Mutating a nanobody against branched-chain amino acid aminotransferase

The starting design is a 122-residue nanobody whose CDR3 loop lies across strands of its target, branched-chain amino acid aminotransferase. All structures and binding effects described here are computed predictions, not laboratory measurements.

Target sequence: MTLNLSDVYIERCDKDSEEVIAQEQASFLSTSLSHLKHHMNEFVYIESQEFEPIKTDSLSIEVDDVFKMYMVLLGLKVQKKHASAIKSYFEANLHGENVYSSMMFSGEDGLWDINIPINNMVGFQEEMNMKEAVEIIYTFLAQLIRTLEQQ

Starting nanobody: QVQLQESGGGLVQPGGSLRLSCAASGFPMTGQGSYWVRQAPGEGREWVSVIEADRDIPYYADSVKGRFTIARDNVKNTLYLLMDSLKSDDTAVYYCAAYHFRKQQWSKWVHWGQGTQVTVSS

A model of the two together, with the target as the first chain:
Amino acid sequence: MTLNLSDVYIERCDKDSEEVIAQEQASFLSTSLSHLKHHMNEFVYIESQEFEPIKTDSLSIEVDDVFKMYMVLLGLKVQKKHASAIKSYFEANLHGENVYSSMMFSGEDGLWDINIPINNMVGFQEEMNMKEAVEIIYTFLAQLIRTLEQQ
Amino acid sequence: QVQLQESGGGLVQPGGSLRLSCAASGFPMTGQGSYWVRQAPGEGREWVSVIEADRDIPYYADSVKGRFTIARDNVKNTLYLLMDSLKSDDTAVYYCAAYHFRKQQWSKWVHWGQGTQVTVSS
């Protein structure tokens, strides 16, 4: 099912300061994902009510300075008891060699700090735009949520 | 305040060994993704090894696999890189790094050490 992202909230932010460089219109989603490789000091913060089914308010996308891969960062609103299921899902569904991911439960916030590589998701193509990246991230996380709900 | 301080670099002959240490203060290394990264003269930064935040699972770049070992000592709050079978191509400044999440926009802040020079020369 295709996401309706016409009403998303988008910020381009500086990695070091977290200051907002610009608030962008939804048309920014037509920008190539590779924008982030040309602007490695930036991350893109995307907020939408359309993300409620995947249990997050937002997705932040950046190029990781260490691995040079596109990473998505988010707070995942699922219970701590799902640790093993989430871990197993990432191991099964992030494809390729030397796949680094992290998940850490924040007791203070009651959610998971998630940092995972978009490059290793089904559907990734280097030439894709931001909208397509959001769509593959959404698909990946939606399948995770369905897996957790069957337990 | 957060600080990372590397030590253990130096001059070594090809085939030799070194142990790098990275002492962390101001934050626990436990529960944080921690990295060794290197930069040769005139080159960009190249990741060397990482240890996962909560499982202590090590990852290695292909260029060092089988020769280098990453380890974390949570009691000493110190990250190590054991380097064996060193080659001239391993000559670089080695940096320790670790990160934490900043929750306002779900970004990560990476802390870097100052670096330690490793020189492999015959």

Numbering is sequential along each chain and follows no antibody scheme. CDR3 meets both hydrophobic target residues, such as F43 and L73, and acidic ones, such as E18 and D113. CDR1, CDR2 and the framework gather around target V66, F67 and Y100. Each trial mutates the parent sequence, meaning the best design so far.

Trial 1 changes R to F at position 55, K to S at position 108 and W to K at position 109, and the modelled interface deteriorates. Binder K109 forms a salt bridge with target D16, but position 55 loses its bridge to target E91, and position 108 trades bridges to target E62 and D64 for hydrogen bonds to E62. The net loss of charge pairing may be responsible.

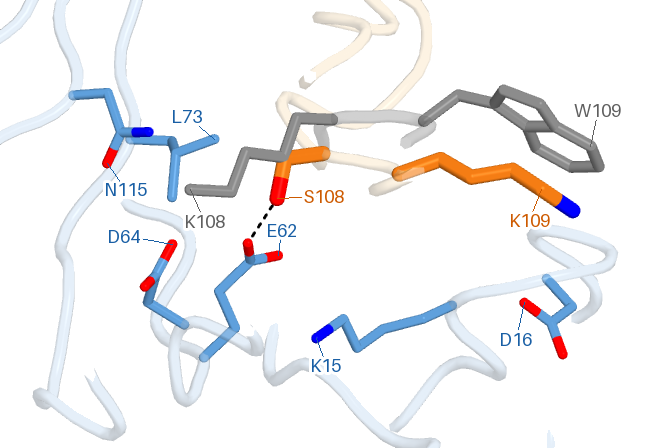
Positions 108 (K to S) and 109 (W to K) are shown with old side chains in gray, new ones in orange and target residues, including D16, E62 and D64, in blue. Throughout, dashed lines are the polar contacts of just the one model drawn; the text follows the consensus of the predictions, so the two can differ.

Trial 2, Q to G at position 105, is expected to hurt greatly. This CDR3 glutamine hydrogen-bonds to target E11 and rests against target F43 and Y45. Glycine has no side chain to do either, and the variant cannot be placed reliably on the target.

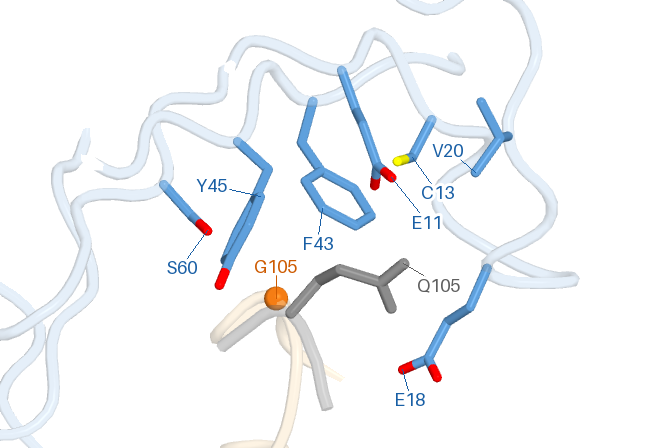
Q to G at position 105 is shown with target E11, F43 and Y45.

Trial 3 combines Y to N at position 35, E to N at position 52 and F to G at position 101, and is far inferior by the score. The original residues, one in each CDR, contact target V66 and F67, target Y100, and the target patch around L73, respectively. No dependable pose emerges, and the blame cannot be divided.

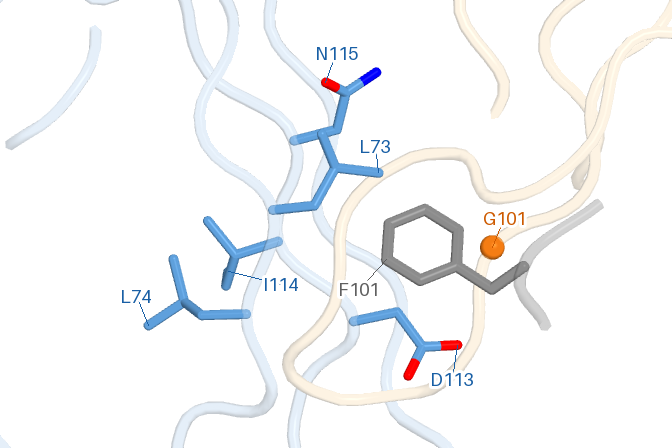
F to G at position 101 is overlaid on the parent's pose beside target L73 and D113.

With W to P at position 109 in trial 4, the modelled interface deteriorates sharply. The tryptophan leans on target D16, whereas the variant's placement is uncertain. Proline restricts the backbone, which may disturb this particular version of CDR3.

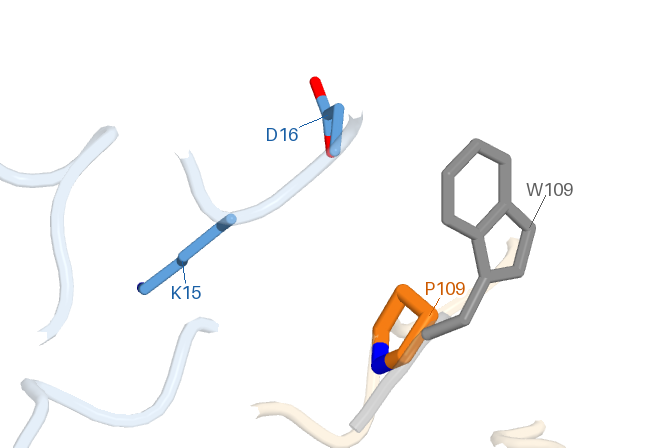
W to P at position 109 appears with target K15 and D16.

Trial 5, Q to R at position 105, is superior by the score. Arginine keeps the packing against target F43 and Y45 and replaces the hydrogen bond to target E11 with a salt bridge. Its long stem and positive tip seem to suit aromatic rings beside an acid, although contacts with target E91 and D16 lapse elsewhere. This becomes the parent sequence.

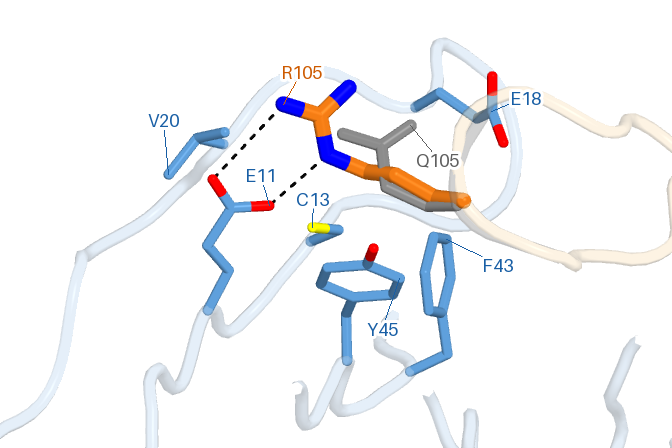
Q to R at position 105 is shown with target E11, F43 and Y45.

Trial 6 makes G to F at position 31, Y to F at position 59 and K to H at position 108, which together are expected to hurt. Position 31 still only grazes target M104, and position 59 still lies against target Y100. The likeliest cost is at 108, where the mostly uncharged histidine hydrogen-bonds to target E62 but loses the salt bridges to target E62 and D64.

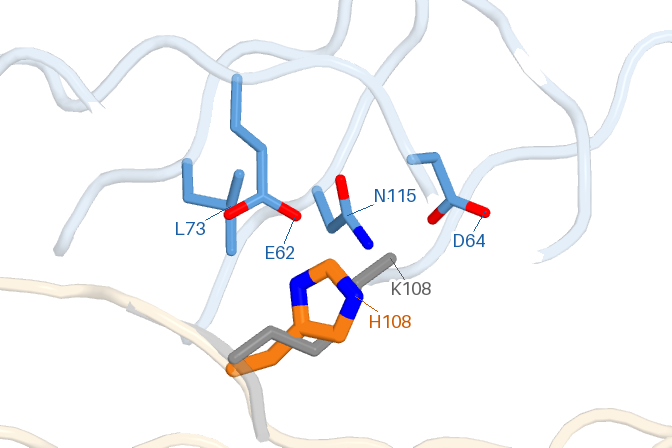
K to H at position 108 appears with target E62, D64 and L73.

In trial 7, R to K at positions 102 and 105 and S to Q at position 107 give a design far inferior by the score. Both lysines keep their salt bridges, but hydrogen bonds vanish from position 102 to the backbone of target K15 and D16, and from position 107 to target E18. Preserving charge is apparently not enough here.

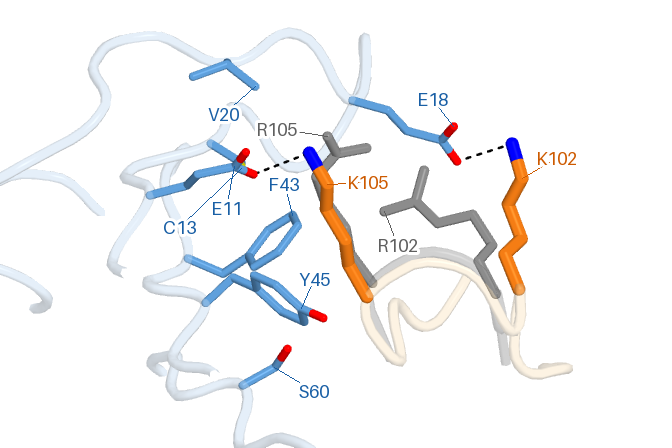
R to K at positions 102 and 105 is shown with target E11, E18 and F43.

Trial 8 changes R to F at position 55, F to V at position 101 and Q to P at position 104, and the modelled interface improves. Binder F55 in CDR2 settles against target K87, where arginine had no lasting contact. Binder V101 gives up packing on target L73 and D113, while P104 brushes target Y45 and S58 instead of E18. The new ring contact or a stiffer CDR3 could explain the gain, but neither is isolated. All three mutations enter the parent sequence.

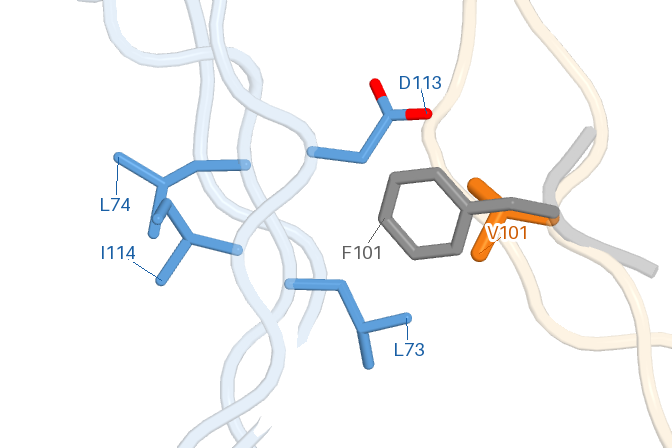
F to V at position 101 appears with target L73 and D113.

Trial 9, R to G at position 105, is expected to hurt badly. The backbone hydrogen bond to target S60 survives, but the salt bridge to target E11 and the packing on target F43 and Y45 disappear. As in trial 2, the side chain seems to be what matters.

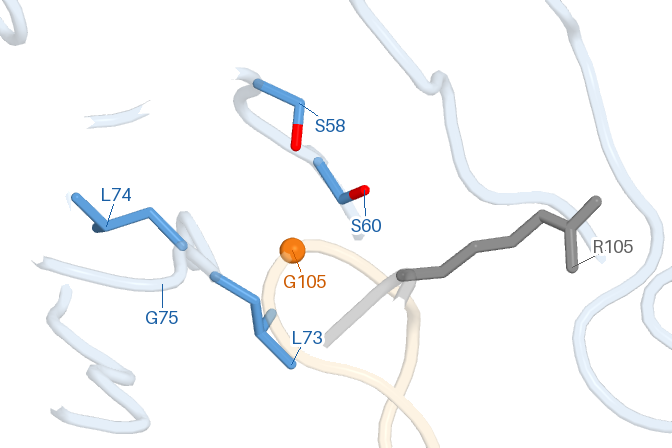
R to G at position 105 is shown near target S58 and S60, with the parent laid onto the new pose.

Trial 10 pairs G to D at position 33 with D to L at position 54, and is superior by the score. In CDR1, aspartate hydrogen-bonds to target Y100 and S102, where glycine hardly reached Y100. In CDR2, position 54 moves its packing from target M104 to target M103 and W112, a hydrophobic surface that plausibly prefers leucine to an acid. Binder K108 loses target E62 but keeps D64. Either mutation may drive the gain, and both are carried forward.

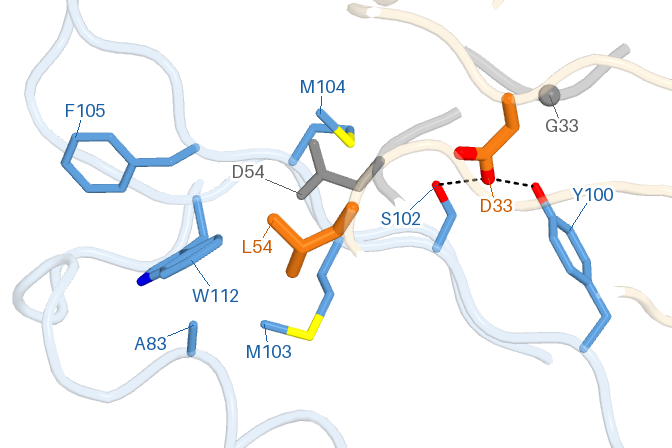
G to D at position 33 and D to L at position 54 appear with target Y100, S102, M103 and W112.

Trial 11, I to T at position 57 with W to E at position 106, leaves the modelled interface about level. Position 57 loosens against target K87, and position 106 loses its broad contact with target L73, L74, G75, L111 and D113. The contacts do not clearly explain why this costs so little. The parent sequence stays.

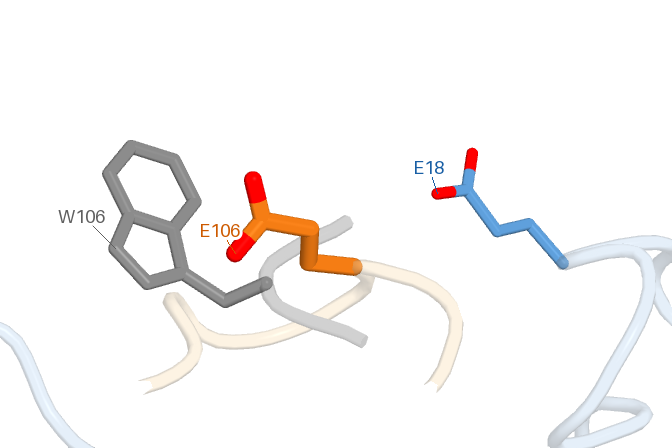
W to E at position 106 is shown near target E18, with the parent laid onto the new pose.

Trial 12 brings Y to R at position 99, R to G at position 105 and K to S at position 108, and the modelled interface deteriorates. The pose shifts, and binder R99 takes over the salt bridge to target D64 from position 108, giving up hydrogen bonds to target S102 and N115. Glycine again loses the bridge to target E11, a probable contributor given trial 9.

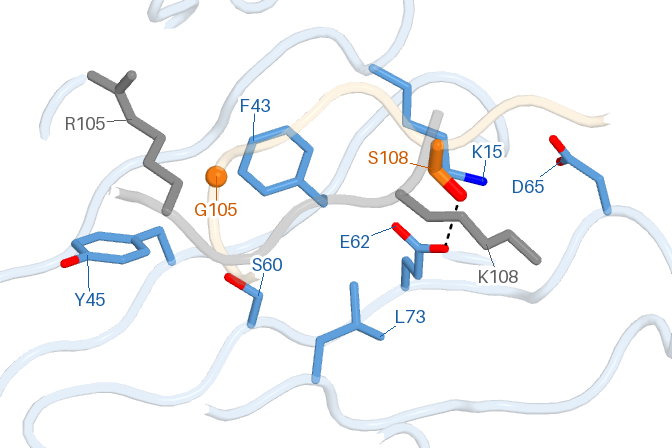
R to G at position 105 and K to S at position 108 appear with target K15, F43 and Y45.

Trial 13, G to N at position 31, is expected to make little difference. Both residues only skim target M104, suggesting that this CDR1 position is peripheral. The mutation is not kept.

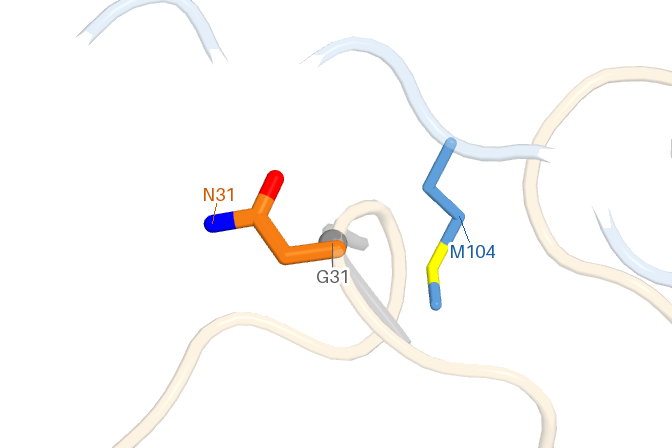
G to N at position 31 is shown with target M104.

Trial 14 combines Y to R at position 99 with W to P at position 109, and is roughly equal by the score. Arginine again exchanges hydrogen bonds for a salt bridge to target D64. In this parent the tryptophan hardly meets target D16, which may be why proline is tolerated here unlike in trial 4, though the arginine could also compensate. Neither mutation is retained.

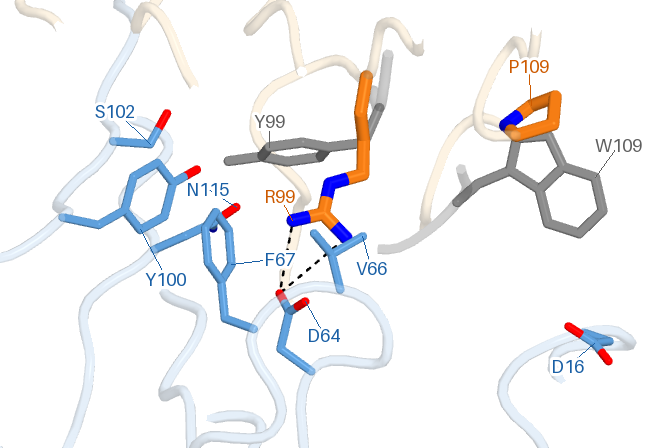
Y to R at position 99 and W to P at position 109 appear with target D16, D64 and S102.

In trial 15, W to Q at position 106 and K to S at position 108 are together expected to hurt. Glutamine leaves the patch around target L74, and serine swaps the salt bridge to target D64 for a backbone hydrogen bond to target K15. Since trial 11 tolerates losing the tryptophan, the missing lysine is the stronger suspect.

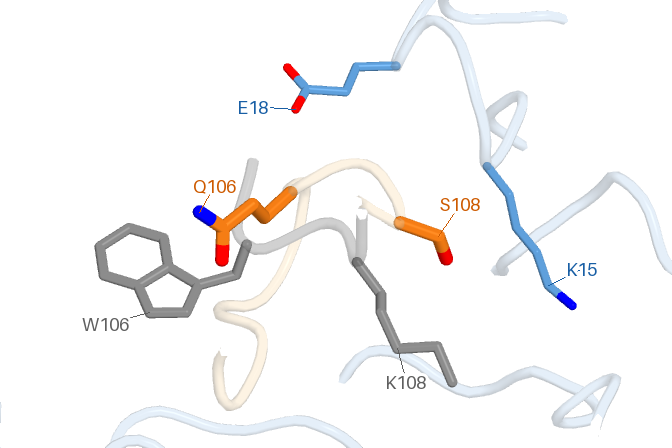
W to Q at position 106 and K to S at position 108 are shown near target K15 and E18, with the parent laid onto the new pose.

Trial 16, K to G at position 103, is inferior by the score. The lysine forms salt bridges with target D109 and D113 and a hydrogen bond with target S106, while glycine holds no stable contact. This acidic spot appears to reward a positive side chain.

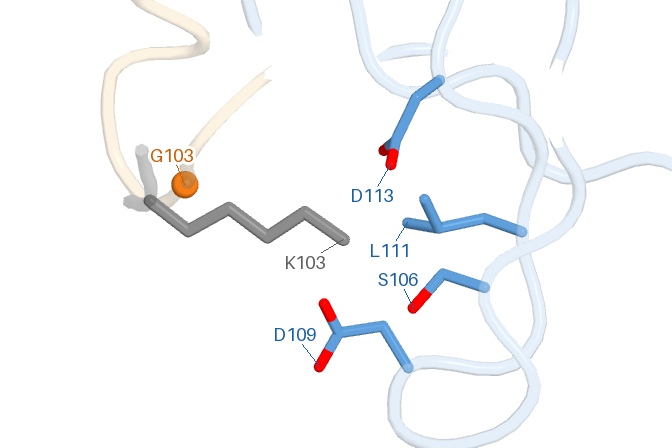
K to G at position 103 appears with target S106, D109 and D113.

With W to Y at position 106 in trial 17, the modelled interface fares about the same. Tyrosine loses target L73 and D113 but still covers target L74, G75 and L111, so the larger ring seems dispensable. The parent sequence is unchanged.

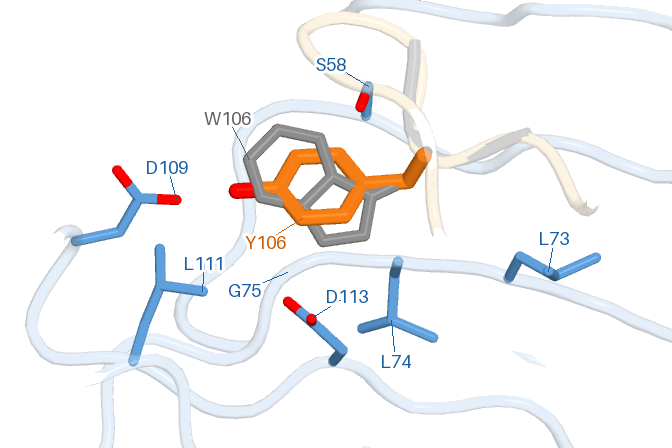
W to Y at position 106 is shown with target L74, G75 and L111.

The best design overall comes from trial 10. It is far superior to the start by the score, and its interface is predicted with confidence. It carries G to D at position 33, D to L at position 54, R to F at position 55, F to V at position 101, Q to P at position 104 and Q to R at position 105.

Final nanobody: QVQLQESGGGLVQPGGSLRLSCAASGFPMTGQDSYWVRQAPGEGREWVSVIEALFDIPYYADSVKGRFTIARDNVKNTLYLLMDSLKSDDTAVYYCAAYHVRKPRWSKWVHWGQGTQVTVSS

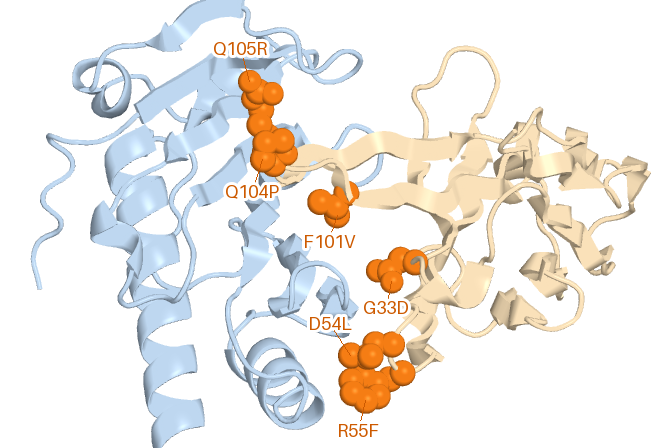
The final complex shows the target in pale blue, the binder in pale orange and the side chains that differ from the start as orange spheres.

Against this target, the predictions favor long, positive CDR3 side chains that reach its acids. The clearest cases are arginine at binder position 105, which pairs with target E11 while lying on target F43 and Y45, and lysine at position 103, between target D109 and D113. Lysine at position 108, facing target D64, also looks valuable, as do the hydrogen bonds of binder R102 and S107, although these are only tested in combinations.

Outside CDR3, and again on evidence from combined mutations, the predictions favor a hydrogen-bonding aspartate at position 33 beside target Y100 and S102, leucine at position 54 against target M103 and W112, and phenylalanine at position 55 against target A83 and K87. Position 106 is more tolerant than its extensive contacts suggest. The changes predicted to be worth avoiding are glycine at position 103 or 105 and, less certainly, loss of the charge at position 108, while proline at position 109 is a risk that depends on the surrounding sequence.